Mutating a nanobody against a bacterial arsenate reductase

The target was an arsenate reductase from Pseudomonadota, an enzyme that reduces arsenate to arsenite. The site in question was a patch of helices and loops around one of its cysteines.

Target sequence: MSQKVRVYHNPGCSKCRLTMEILDDKGVDTSVIEYLNTPPNHDELNEMLDLLGVEPREIMRKHEAPYRENGLDDPGLSREQLIQAMIEHPILMERPIIINGNKATIGRPPEKVLDIL

The binder was a nanobody (VHH) of 125 residues, numbered here sequentially along the chain rather than by an antibody scheme.

Starting nanobody: EVQLQASGGGFVQPGGSLRLSCAASGYTDDMDIMGWFRQAPGKEREFVSAIELGPDVITYYADSVKGRFTISRDNSKNTVYLQMNSLRAEDTATYYCAPAVLYFGTIRVVSYDYWGQGTQVTVSS

Backbone model:
Amino acid sequence: MSQKVRVYHNPGCSKCRLTMEILDDKGVDTSVIEYLNTPPNHDELNEMLDLLGVEPREIMRKHEAPYRENGLDDPGLSREQLIQAMIEHPILMERPIIINGNKATIGRPPEKVLDIL
Amino acid sequence: EVQLQASGGGFVQPGGSLRLSCAASGYTDDMDIMGWFRQAPGKEREFVSAIELGPDVITYYADSVKGRFTISRDNSKNTVYLQMNSLRAEDTATYYCAPAVLYFGTIRVVSYDYWGQGTQVTVSS
């Protein structure tokens, strides 16, 4: 049974690289998901949000063009509509998101990953 | 290509004020925190102040400048400012701006590739 820690990762992000450095230093077995190439599906995003204990906008990068272009600050939008927006525009997802079994965190700052190991 | 330009330095008497600017161009994806650093002759570069560029305004100050320096930003211009009041001789240094990250409680530069020539601040009688 694999106990790999899942890391939703963007190699262009310094916090993703530093989070991986911490995990490597601790000898943690990881499954790296380059979410810009392989976007999470609806069930994966719901799992993330539930494990993190947050609403969708708390993991959305609001400065990215699709946020404004799709009017995502509208308080009338449902959870499902915001999840669908992240599936369609994965640049909207905050990173890194780390999942270890039934625990999750956002590696901002990167050392938060230690809280879920 | 990302370019950072620090400006606003000069000569000032002790107790005087200066305002530094750091303008960024072409920089969008790895820029969560912008930091000011300084280096006096013969010394290591040291942290001065930093500000988070996200929706929440969170600021950081080295103990040596707290209460005298104020960092601020204008996201519409991609510019960060450092208001330096009550300047002292020990504030004399070249000041640099660079993207930064919070790592184990400290502000660290993301990459040394962003360092420009800086702007000189000289505090002298």
């Amino acid at each position: 049974m694999s106990q790999k820690v899942r890391v939703y990762h963007n190699p262009g992000c310094s916090k993703c690289r530093l989070t991986m450095e911490i995990l490597d230093d601790k000898g943690v077995d990881t499954s790296v998901i380059e979410y810009l190439n392989t976007p999470p599906n609806h069930d994966e995003l719901n799992e993330m949000l539930d494990l993190l204990g947050v609403e969708p906008r708390e993991i959305m990068r609001k400065h990215e063009a699709p946020y404004r272009e799709n009017g995502l600050d509208d308080p009338g939008l449902s959870r499902e509509q915001l999840i669908q927006a992240m599936i369609e525009h994965p640049i909207l997802m905050e990173r890194p998101i780390i999942i270890n079994g039934n625990k999750a965190t956002i590696g901002r700052p990167p050392e938060k990953v230690l809280d879920i190991l | 290509e990302v370019q950072l330009q620090a400006s606003g330095g000069g000569f000032v008497q002790p107790g005087g004020s200066l305002r530094l600017s750091c303008a960024a161009s072409g920089y969008t994806d790895d820029m969560d925190i912008m930091g000011w650093f300084r280096q006096a002759p013969g010394k290591e570069r040291e942290f001065v102040s930093a500000i988070e560029l996200g929706p929440d305004v969170i600021t950081y100050y080295a103990d040596s400048v707290k209460g005298r320096f104020t960092i601020s930003r204008d996201n519409s211009k991609n510019t960060v400012y450092l208001q330096m009041n009550s300047l002292r001789a020990e504030d004399t240094a070249t000041y640099y701006c660079a993207p930064a990250v919070l790592y184990f409680g400290t502000i660290r530069v993301v990459s040394y590739d962003y360092w420009g020539q800086g702007t000189q601040v000289t505090v002298s009688s």

On the target, the site took in N10 to L18, I22, the stretch from E58 to E64, E94 and R95, and R108 to L114. All structures and effects on binding described here were computed, and none was measured. Each variant was made from the best design so far, called the working design, and compared with it. At first this was the starting nanobody, which could not be placed on the target with confidence.

1. D30->K, in the nanobody's CDR1, was predicted to impair binding. It replaced a short acidic side chain with a long basic one. Neither version had a reliable pose, so the loss could not be traced to a contact, and D30 stayed.

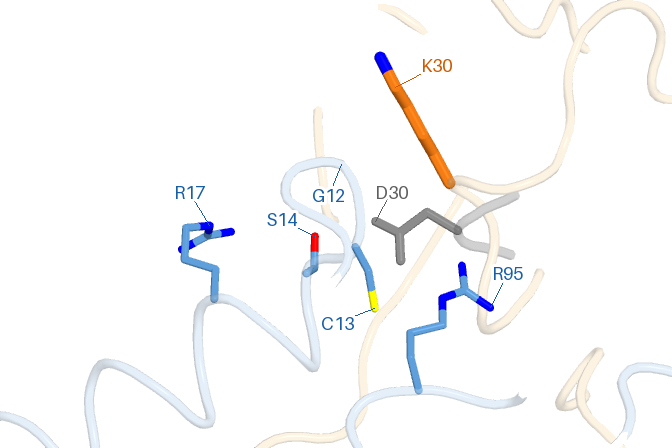
D30->K near target S14, R17 and R95, with the old side chain in gray, the new one in orange and target residues in blue. These views use one predicted model apiece and draw its polar contacts as dashes; only those that persist from model to model count as bonds in the text.

2. With D30->H, predicted binding was reduced. Histidine removed the negative charge and added a bulkier ring, but the pose remained uncertain. Since a mostly neutral residue lost out as lysine had, aspartate itself may have been contributing something.

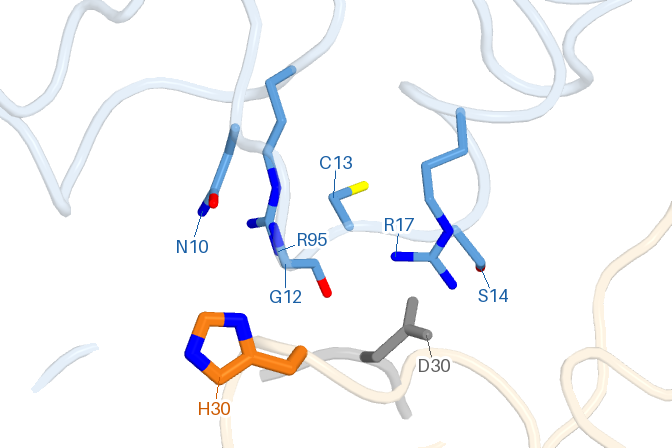
D30->H with target N10, S14, R17 and R95.

3. P55->A, in CDR2, left predicted binding essentially unchanged. Alanine frees the backbone from proline's ring, but it formed no consistent contact with the target here. The mutation was not kept.

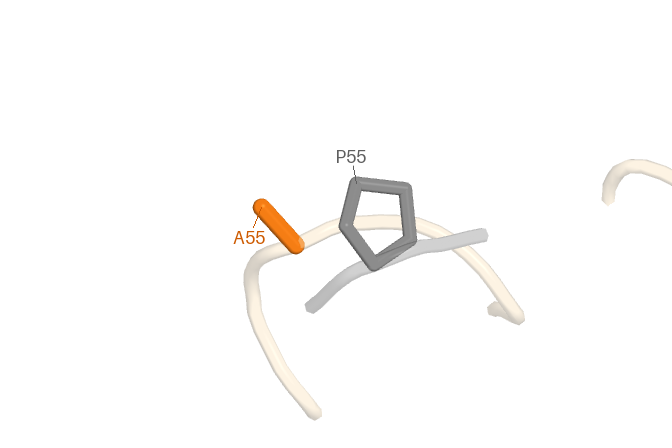
P55->A, with no target residue near enough to draw.

4. Y103->I, in CDR3, was predicted to impair binding. A flat aromatic ring gave way to a smaller, branched aliphatic group. The ring may have mattered, though there was no dependable pose to show how. Y103 was retained.

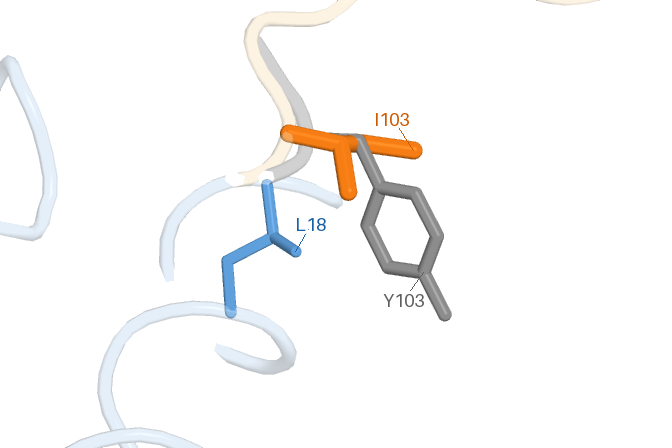
Y103->I beside target L18, with the old binder superimposed on the new pose.

5. For D30->E + F104->P, predicted binding was reduced. Glutamate kept the CDR1 charge on a longer arm, while proline removed an aromatic ring from CDR3 and constrained its backbone. The placement was still unresolved, and either mutation could have been responsible.

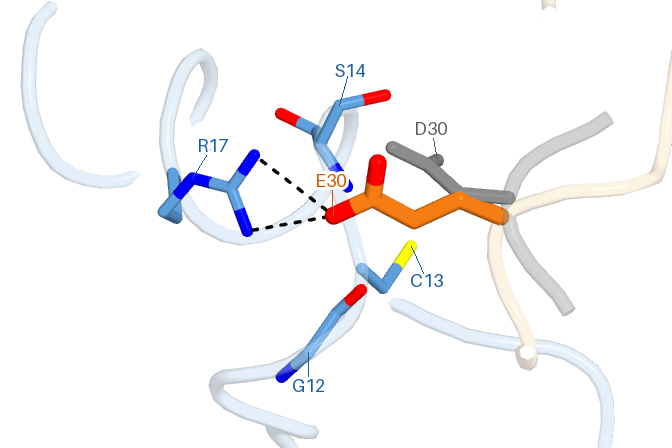
D30->E with target G12, C13, S14 and R17.

6. D29->A + D30->N was predicted to impair binding. The pair removed neighboring negative charges from CDR1, although asparagine kept roughly the shape of aspartate. That hinted at a role for charge, but no trustworthy contacts backed it up, and both aspartates stayed.

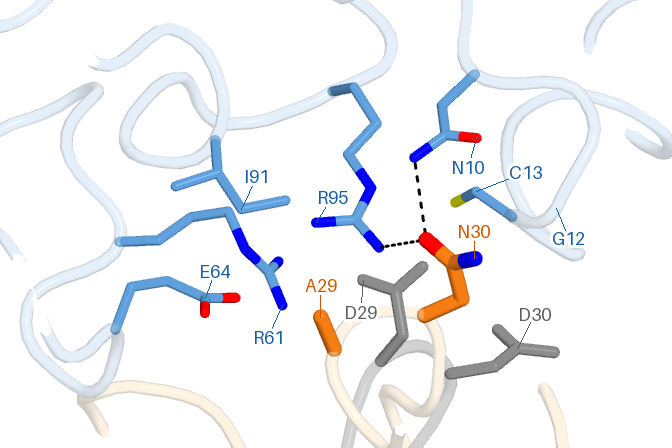
D29->A + D30->N with target N10, G12, R61 and R95.

7. I58->T + T106->V made no appreciable difference to predicted binding. These swaps among beta-branched residues made CDR2 more polar and CDR3 less so. Neither new side chain engaged the target consistently, and neither was carried forward.

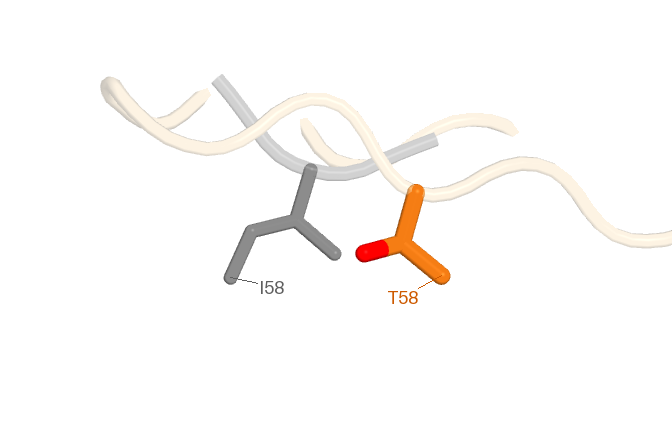
I58->T, with no target residue within drawing range.

8. Predicted binding was reduced by L102->Y + Y103->R. This put a larger ring and a positive charge into a hydrophobic run of CDR3. With no settled pose on either side of the comparison, the cause remained open, and the pair was dropped.

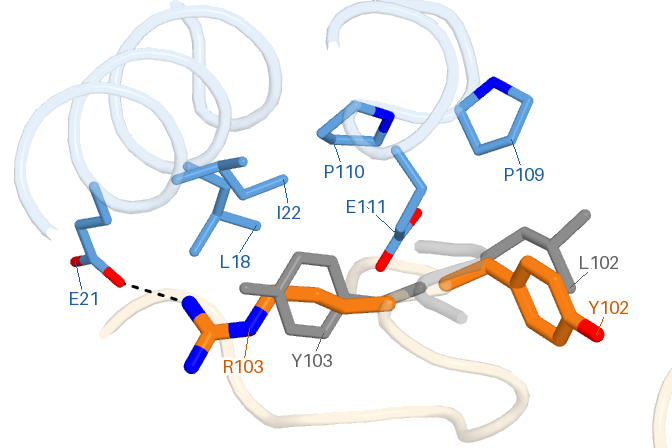
L102->Y + Y103->R with target L18, E21, I22, P109, P110 and E111.

9. D30->N + V101->D was predicted to impair binding. One mutation took a negative charge out of CDR1, and the other put one in place of a hydrophobic CDR3 residue. The model offered no reliable contacts to tell their effects apart, and the starting sequence remained the working design.

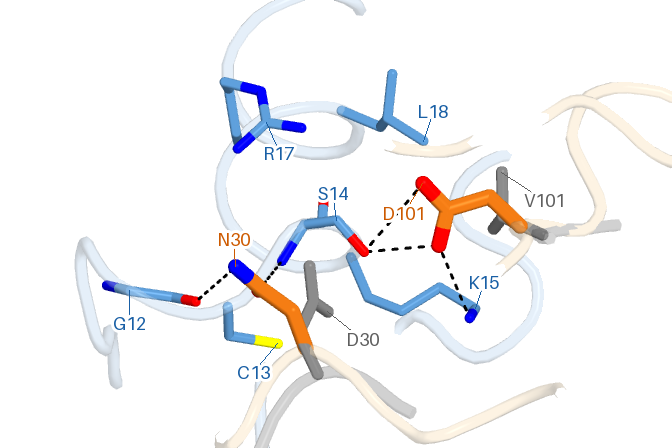
D30->N + V101->D with target S14, K15, R17 and L18.

10. With D30->V, predicted binding was reduced, again without a well-defined pose. Valine is small but has neither a charge nor a hydrogen-bonding side chain. Lysine, histidine and valine had each now lost to aspartate as single mutations, suggesting that this position preferred an acid.

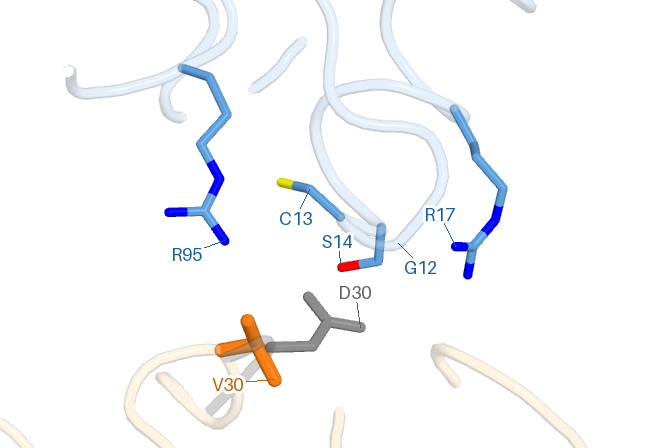
D30->V with target G12, S14, R17 and R95.

11. F104->Y was predicted to impair binding. The only addition was a hydroxyl at the tip of the ring, which can be costly in nonpolar surroundings. The placement was too uncertain to confirm that explanation, and F104 stayed.

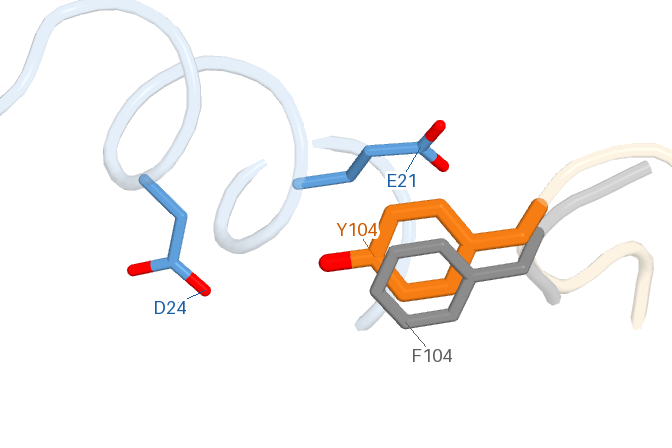
F104->Y near target E21 and D24, with the old binder overlaid on the new pose.

12. I33->T, in CDR1, was predicted to improve binding by a large margin. The nanobody now had a confident pose, in which T33 hydrogen-bonded to target K15. Threonine keeps isoleucine's beta branch but is smaller and carries a hydroxyl, so it probably made a better neighbor for the lysine's charged end. Because the earlier pose was undefined, the whole gain could not be assigned to that bond. This variant became the working design.

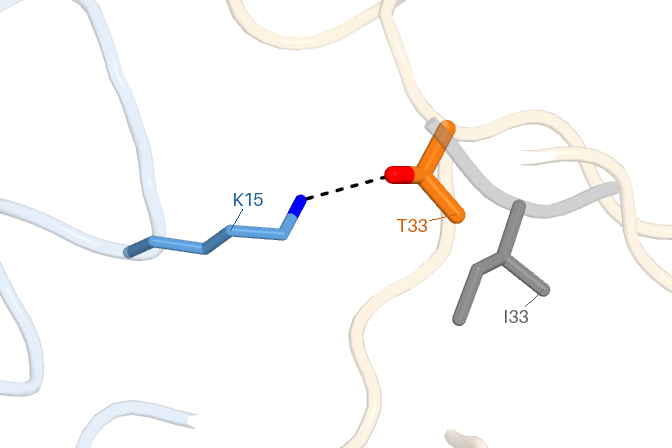
I33->T with target K15.

13. With V101->Q + F104->I, predicted binding was sharply reduced. In the working design, V101 had rested against target K15 and L18. F104 had lain against target I22, E111 and L114, with a backbone hydrogen bond to E111. After the mutations, the nanobody could no longer be placed confidently. Polar glutamine may have suited L18 poorly, and isoleucine may have covered less surface than the ring, but the two effects were not separated. Both original residues stayed.

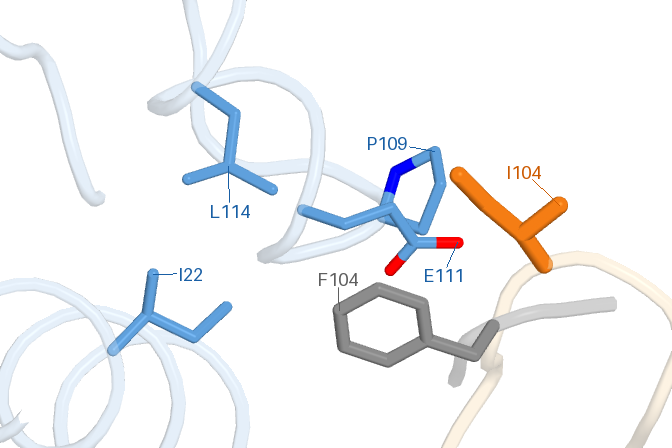
F104->I with target I22, P109, E111 and L114, the variant superimposed on the earlier design's pose.

14. P55->A + Y103->F was predicted to improve binding. P55 had contacted target E58, I59, M60 and E94, with a backbone hydrogen bond to K62. A55 gave up E58 and M60, kept the rest, and added a backbone hydrogen bond to E94, plausibly because alanine has the amide NH that proline lacks. F103 met the same target residues as Y103, namely L18, I22 and P110, a nonpolar surface that may have had little use for a hydroxyl. Nanobody E52 also came into contact with target K15. P55->A alone had been neutral in variant 3, but that was without T33, so neither mutation could take sole credit. Both entered the working design.

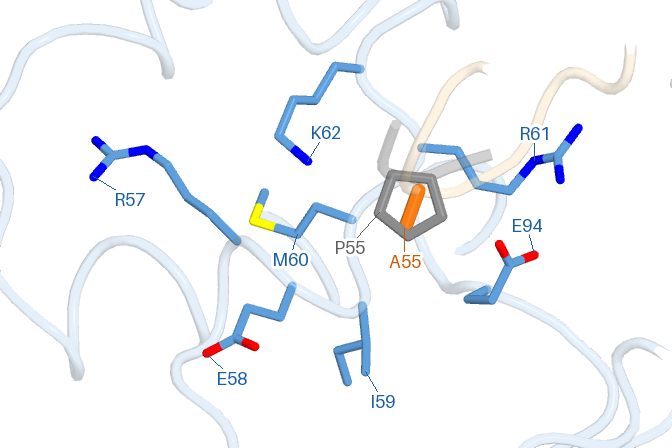
P55->A with target E58, I59, M60, K62 and E94.

15. Predicted binding was reduced by D29->Y + D30->Y. D29 had formed a salt bridge with target R95, hydrogen-bonded to N10 and touched G12, whereas Y29 made only a backbone hydrogen bond to R95. D30 had formed a salt bridge with target R17 and a hydrogen bond to the S14 backbone, while Y30 merely leaned on G12. Farther away, nanobody L53 lost its backbone hydrogen bond to target R108, and F104 lost contact with target I22. Bulky neutral rings probably could not replace the charge pairing, a reading consistent with the earlier losses on removing these acids. The aspartates were kept.

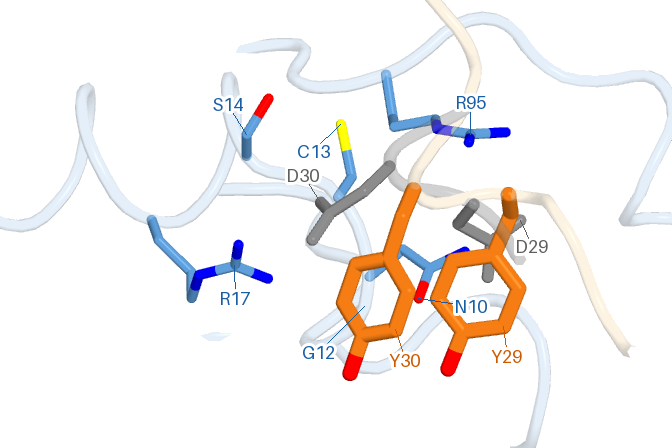
D29->Y + D30->Y with target N10, G12, S14, R17 and R95.

The best design overall was variant 14, carrying I33->T + P55->A + Y103->F. Its modelled interface was confident, and its predicted binding was far better than that of the starting nanobody.

Final nanobody: EVQLQASGGGFVQPGGSLRLSCAASGYTDDMDTMGWFRQAPGKEREFVSAIELGADVITYYADSVKGRFTISRDNSKNTVYLQMNSLRAEDTATYYCAPAVLFFGTIRVVSYDYWGQGTQVTVSS

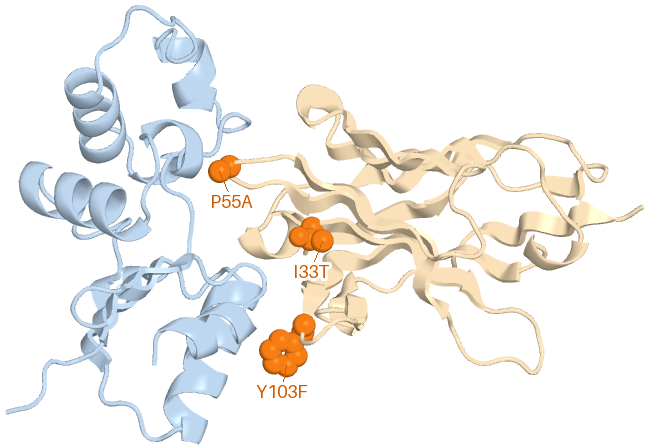
The final complex, with the target in pale blue, the nanobody in pale orange and side chains that differ from the start as orange spheres.

Taken together, the predictions favored an acidic CDR1 facing the target's arginines. Nanobody D29 paired with R95, D30 with R17, and D32 with R61 and R95, although D32 also sat near the like charge of target E64 and was never varied. The largest predicted gain came from a small hydroxyl-bearing residue at position 33, next to target K15.

In CDR2, the modelled interface relied on E52 forming a salt bridge with target R108 and on backbone hydrogen bonds from L53 to R108, G54 to H63, and A55 to K62 and E94. A small residue with a free amide appeared to suit position 55.

In CDR3, the predictions favored nonpolar side chains: V101 on target L18, L102 on P109, and phenylalanines at 103 and 104 covering L18, I22, P110, E111 and L114. Nanobody V110 added a contact with target S14. They argued against removing the acids at 29 and 30, giving up the rings at 103 and 104, or putting polar or charged groups into positions 101 to 104, with the caution that several of those mutations were only tested in pairs.